User: The target is a LysR family transcriptional regulator from Pseudomonas aeruginosa, possibly just one domain: MSIPRLPPLNAVRAFEAAARLGSYVAAAKALHVTQPAVGRHVRLLEDWLGARLFERTSRGVLLTPAGRQYYAALSTALQQIAEAGGQLSGA

The starting design is an 81-residue minibinder: SAQAERLEKIAAIVVENLAKTLTPEELRPQGTTAIIALLAAYAPPEGAGEGEEGERRAQEQAQRLFERMPRMLERVVARMN

Predicted complex (target, then binder):
């Protein structure tokens, strides 16, 4: 793996919002996109990772074990990014 | 650019902090995820760009920044050994 490939960033945003808000509808609203667009973006990220991130249920958003792991890593990273940005005083 | 240099500095801070509690084997994937999160947070959101073309340009810019960051990540990993 000599050259890393970035996942589609909109896919990362859609996954993060859906996991944090617990709803594709809420994620769509927060991102100003349609609910089907959230679904397509999530599938793109799943394809990139090679793992399903949500369970297929009729009752809402349920993270798989891979989804919980990836969301935890994203959430931790986002917290540290916010702190690091603050340390640079918005330069 | 100044924005790119700022993002690289933030990435370095985050990776160094993660290294305080992770093994090298844990840091490589988690540091990579942290860099991805950084780029996702700072690239233009969907709908703000100029449609599909604007989105593609933003993704390509992020990709170029991403390609510069594995070297920083590997330097941090090397210091842990």
């Amino acid at each position: 793996m000599s050259i890393p490939r970035l996942p589609p960033l909109n896919a990362v945003r859609a996954f993060e919002a859906a996991a944090r808000l617990g709803s594709y509808v809420a994620a769509a609203k927060a991102l100003h996109v349609t609910q089907p667009a959230v679904g397509r973006h999530v599938r793109l990220l799943e394809d990139w990772l090679g793992a399903r991130l949500f369970e297929r249920t009729s009752r809402g958003v349920l993270l798989t074990p891979a989804g919980r792991q990836y969301y935890a890593a994203l959430s931790t990273a986002l917290q540290q990014i916010a702190e690091a940005g603050g340390q640079l005083s918005g330069a | 650019s100044a924005q790119a240099e700022r993002l690289e500095k933030i990435a370095a801070i985050v990776v160094e902090n993660l290294a305080k509690t992770l093994t090298p084997e844990e840091l490589r994937p988690q540091g990579t995820t942290a860099i991805i999160a950084l780029l996702a947070a700072y690239a233009p959101p969907e709908g703000a760009g100029e449609g599909e073309e604007g989105e593609r340009r933003a993704q390509e810019q992020a990709q170029r920044l991403f390609e510069r960051m594995p070297r920083m990540l590997e330097r941090v990993v090397a210091r842990m050994n």

Where does it sit?

Model: Binder helix 1 lies against target Q80, I81, A84 and L88. Helix 2 meets a largely hydrophobic surface including target L9, V12, L74 and L78, and helix 3 follows the target's N-terminal loop. All structures and binding outcomes here are computed predictions, not measurements.

User: The first trial makes E25→A and A37→V in helix 2, and F66→Y in helix 3. E25 has no stable contact, A37 touches target L78, and F66 lies along target P4, R5 and L6. Is the variant predicted to bind more tightly than the parent sequence?

Model: No, less tightly. V37 reaches target L74, A77, L78 and I81, but binder T33 loses target Y70 and L74. The branched valine may push the helix away, though no edit is isolated.

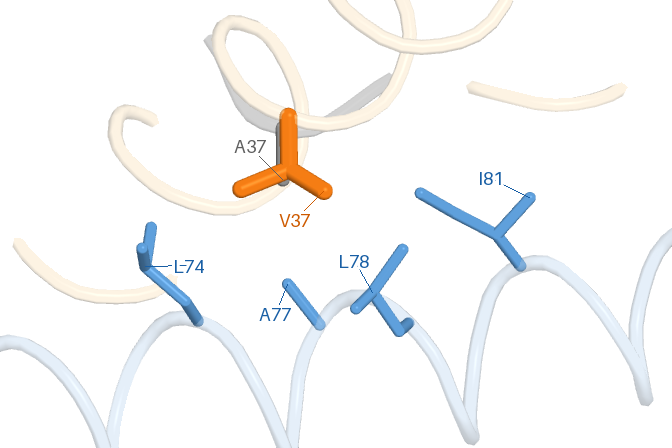
A37→V beside target L74, A77, L78 and I81, with the old side chain gray, the new one orange and target residues blue. The close-ups each come from a single predicted structure, whose polar contacts are dashed; only those that persist from model to model count as bonds in the text.

User: Next come A34→M and A41→V in helix 2, and P45→L in the following loop. A34 grazes target A77 and I81, A41 grazes L78, and P45 grazes N10 and R13. Predicted verdict?

Model: Detrimental. M34 settles against target A77 and I81, V41 still only brushes L78, and L45 makes no lasting contact. Losing proline could loosen the loop, but the cause is unresolved.

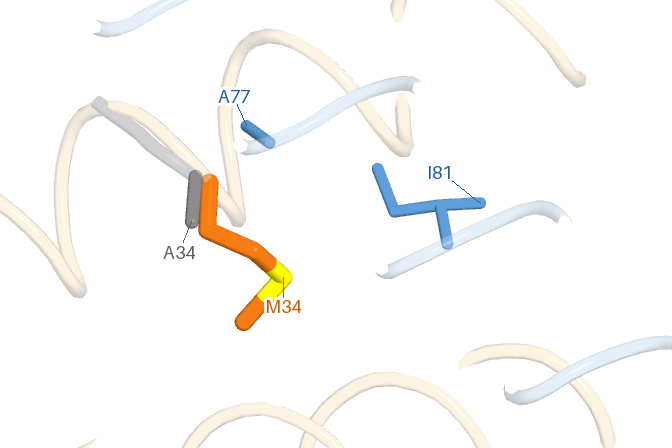
A34→M with target A77 and I81.

User: Helix 1's L18 touches target Q80, A40 touches target V12 and hydrogen-bonds to R13 through backbone, and helix 3's E67 touches target I3. What are L18→A, A40→L and E67→I likely to do to binding?

Model: Likely diminish it. A18 loses target Q80, L40 adds packing on R13, and I67 keeps I3. Lost packing at 18 or crowding at 40 could be responsible.

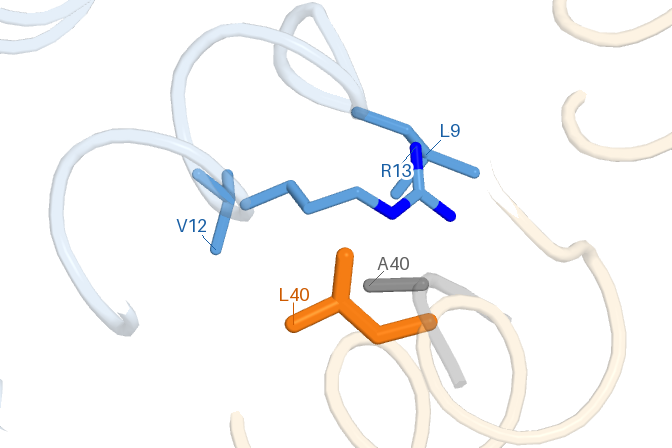
A40→L with target L9, V12 and R13.

User: E74, in helix 3, has no consistent target contact. Rate E74→Q: expected to help, hurt or be neutral?

Model: Expected to hurt. Q74 only skims target M1, so the contacts don't explain it.

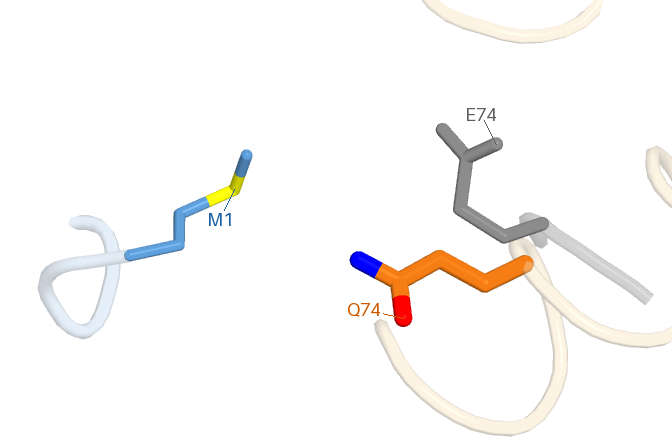
E74→Q with target M1.

User: Take A41→F, where alanine just brushes target L78. Is predicted binding increased, decreased or unchanged?

Model: Increased, so this becomes the parent sequence. F41 rests against target R13, E16 and L78. The ring probably fills space that alanine leaves empty, covering the leucine and the hydrocarbon stems of the charged residues.

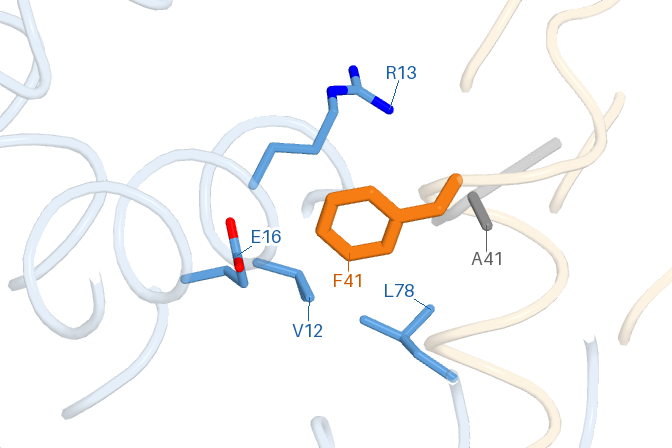
A41→F with target V12, R13, E16 and L78.

User: Neighboring Y42 leans on target I81. Would you keep Y42→F or drop it?

Model: Either way; predicted binding hardly shifts, and the parent sequence stays. F42 touches target L78 and I81, and the hydroxyl seems dispensable.

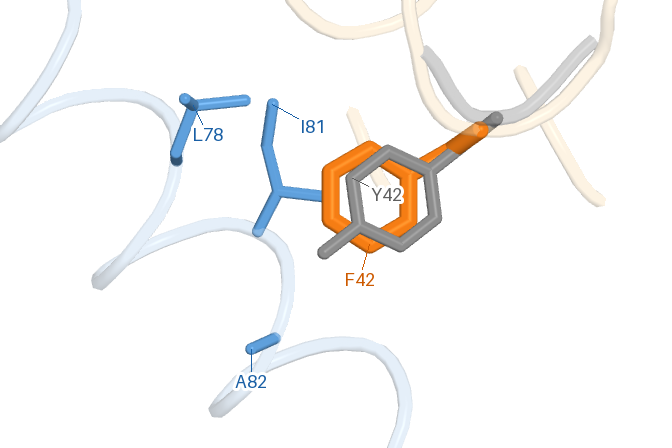
Y42→F with target L78, I81 and A82.

User: L18 lies against target Q80. Does L18→M give tighter modelled binding than the parent sequence?

Model: No, about as tight. Methionine keeps that contact, so either hydrophobic side chain apparently serves.

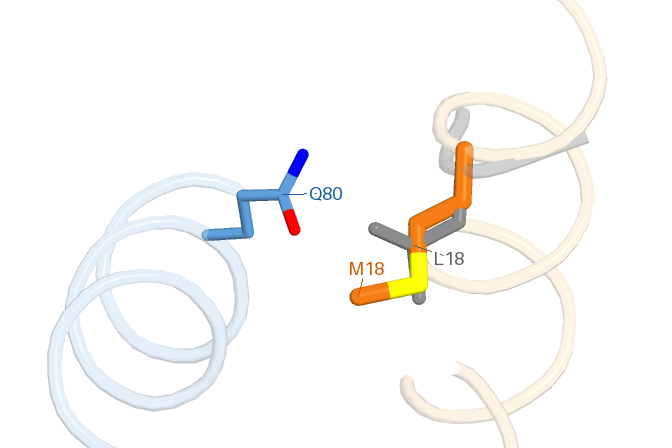
L18→M with target Q80.

User: Helix 3's Q59 hydrogen-bonds to the backbone of target P7 and L9 and touches P8. Verdict on Q59→F?

Model: Predicted to be detrimental. F59 holds no contact, and binder E55 loses its hydrogen bond to target N10. A phenyl ring cannot replace the amide's hydrogen bonds, which probably anchor this helix.

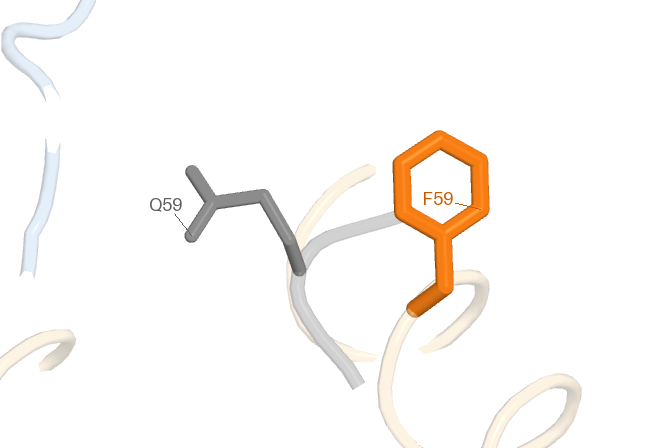
Q59→F, with the old binder laid onto the new pose.

User: What is E55→L likely to do, given that E55 hydrogen-bonds to target N10 in the parent sequence?

Model: Likely little to binding. L55 only grazes target N10, suggesting that this hydrogen bond adds little, and that the previous loss stems mainly from Q59's own contacts.

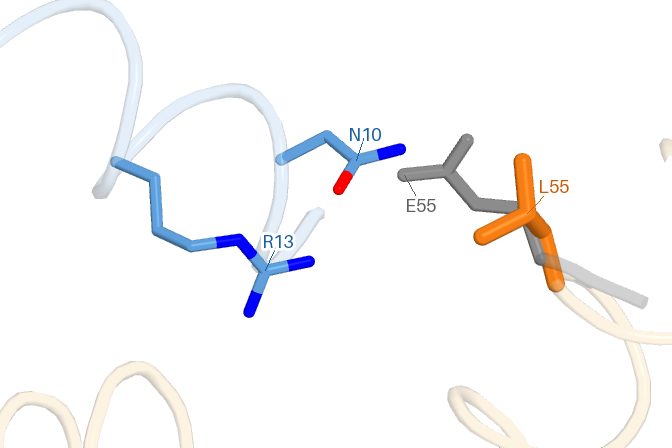
E55→L with target N10 and R13.

User: A37 sits against target L78. Rate A37→R: helps, hurts or neutral?

Model: It hurts predicted binding badly. R37 hydrogen-bonds to target L74's backbone and touches L74, A77, L78 and I81, while binder I10 loses I81. Despite the added contacts, a long, charged side chain probably fits poorly in this tight hydrophobic spot.

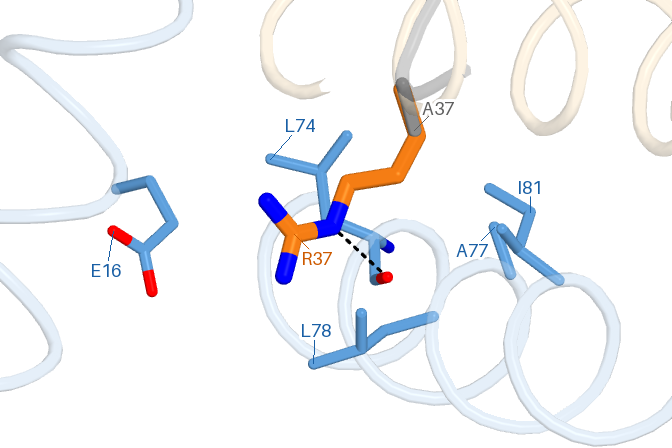
A37→R with target E16, L74, A77, L78 and I81.

User: Now T32→E and I35→F, at helix 2 positions without stable target contacts, join F66→Y, where phenylalanine touches target P4 and L6. How would you classify the effect on binding?

Model: Increased in the prediction, and all three edits carry forward. Y66 adds target R5, and binder Q30 now touches A73 and hydrogen-bonds to its backbone. E32 and F35 stay off the target but might adjust helix 2's position. No edit can take the credit alone, and F66→Y also appears in the unfavorable first trial.

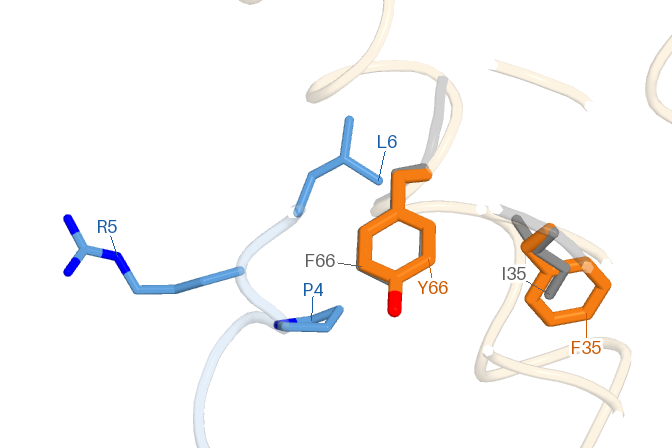
F66→Y and I35→F with target P4, R5 and L6.

User: On this parent sequence, E74 still lacks a stable contact. Keep E74→Q or drop it?

Model: Either way; predicted binding is about level, so E74 stays. Q74 makes no lasting contact either, so the earlier penalty may depend on context.

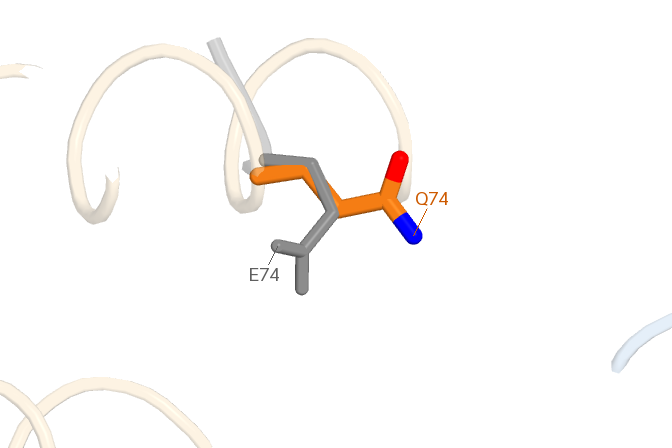
E74→Q on the binder.

User: Helix 1's A12 has no regular contact with the target. Is A12→E expected to bind more tightly?

Model: No, about as tightly. E12 also stays clear, which probably explains why the charge is tolerated, although binder R6 loses target L88.

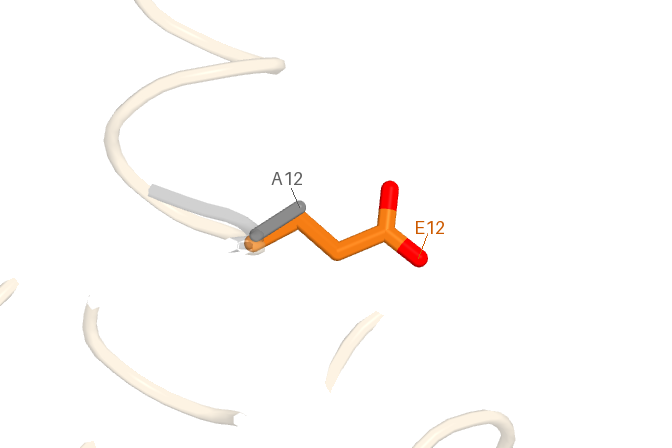
A12→E on the binder.

User: Helix 2's L39 touches target L6. A40 touches target L9 and V12, with its backbone bond to R13. Helix 3's Q63 hydrogen-bonds to the backbone of target P4 and L6. Verdict on L39→Q, A40→V and Q63→H?

Model: Detrimental, as modelled. Q39 only brushes target L9, V40 packs against L9, V12 and R13 without the hydrogen bond, and H63 disengages. Binder Q59 also loses target P8 and L9. Helix 3's grip on the loop seems to weaken.

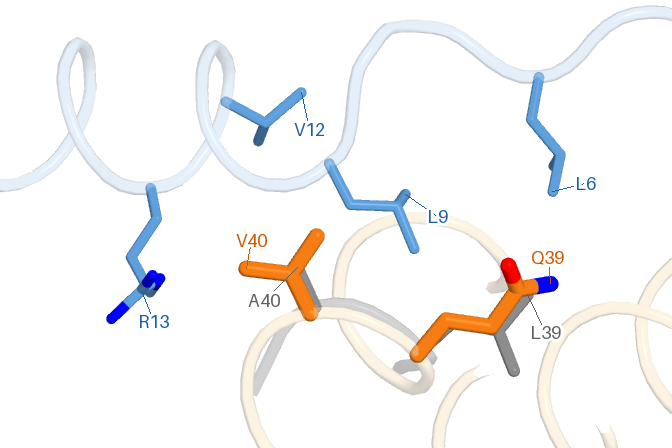
A40→V and L39→Q with target L6, L9, V12 and R13.

User: What is A40→V alone likely to do, starting from those same alanine contacts?

Model: Likely little to binding, so A40 stays. V40 touches target L9, V12 and R13 and keeps the backbone bond. That points to L39→Q, Q63→H or the combination for the previous loss.

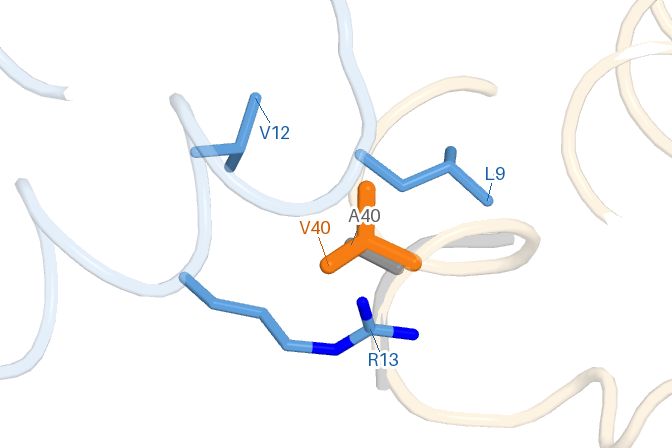
A40→V with target L9, V12 and R13.

User: Rate Q30→L, A40→L and Q59→R together. Q30 hydrogen-bonds to target A73's backbone, A40 sits by target L9, V12 and R13, and Q59 holds target P7 through L9.

Model: They hurt predicted binding severely. L30 touches target A73 without the hydrogen bond, R59 lets go, and L40 packs against L9, V12 and R13 while binder F41 loses R13 and E16. Losing Q59 probably contributes, as before, and leucine may displace F41.

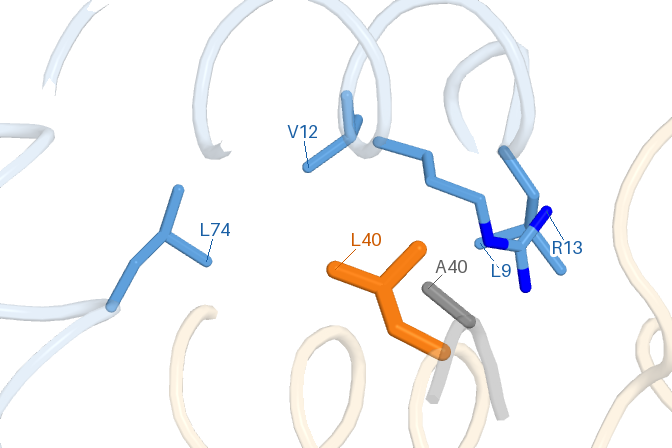
A40→L with target L9, V12, R13 and L74.

User: Classify Q30→V, I36→R and A40→L. Q30 and A40 start with those same contacts, and helix 2's I36 nestles against target P7, V12 and W48.

Model: Predicted binding is greatly decreased. No reliable bound arrangement emerges, so new contacts can't be read. Burying arginine in I36's hydrophobic niche is a plausible cause, but it isn't isolated.

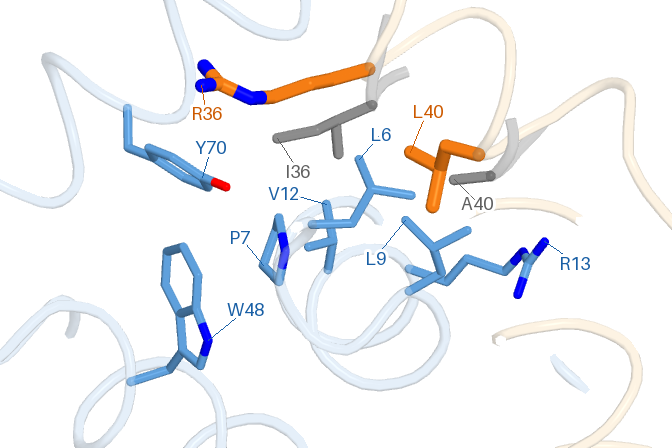
A40→L and I36→R with target L6, P7, L9, V12, R13, W48 and Y70.

User: P70, in helix 3, touches target P4. Keep P70→L or drop it?

Model: Keep it; predicted binding improves. L70 still touches target P4. Elsewhere, binder I13 and N17 reach target Q87, N17 by a hydrogen bond, and F41 adds V12, while Q30 loses A73. Replacing proline may regularize the helix and reseat the binder.

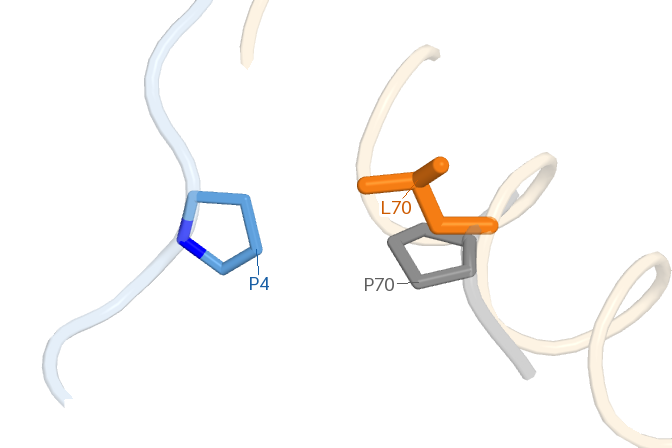
P70→L with target P4.

User: Which design comes out best overall?

Model: The one carrying T32→E, I35→F, A41→F, F66→Y and P70→L. It has a confidently modelled interface and is predicted to bind far better than the start: SAQAERLEKIAAIVVENLAKTLTPEELRPQGETAFIALLAFYAPPEGAGEGEEGERRAQEQAQRLYERMLRMLERVVARMN

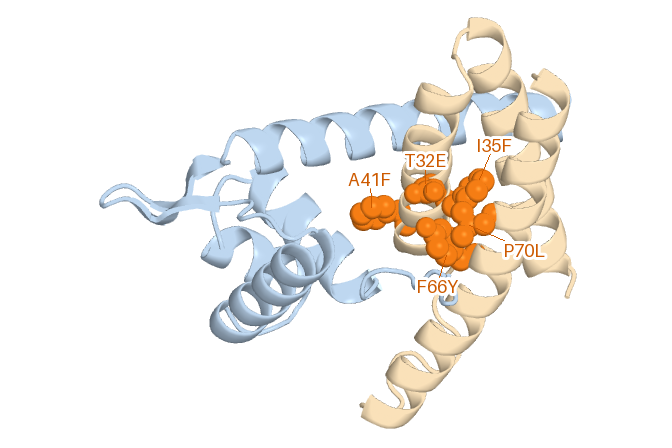
The final complex, with the target pale blue, the binder pale orange and side chains that differ from the start as orange spheres.

User: What does this target want from a binder?

Model: The predictions favor a hydrophobic helix 2, with I36 and L39 against target L6, P7, L9 and V12, a small residue at 37 beside target L78, and an aromatic ring at 41 spanning target V12, R13, E16 and L78. Position 40 accepts alanine or valine, while leucine appears only in unfavorable combinations.

Along the target's N-terminal loop, they favor glutamine at 59 for backbone hydrogen bonds, probably also at 63, with an aromatic at 66 and leucine over proline at 70. Helix 1 supplies hydrophobic I10, I13 and V14 against the target helix from Q80 to L88. Binder positions 12, 18, 42 and 55 tolerate the single edits tried.

Avoid arginine at 37 and probably 36, and avoid giving up Q59's amide. Extra contacts alone don't ensure better predicted binding.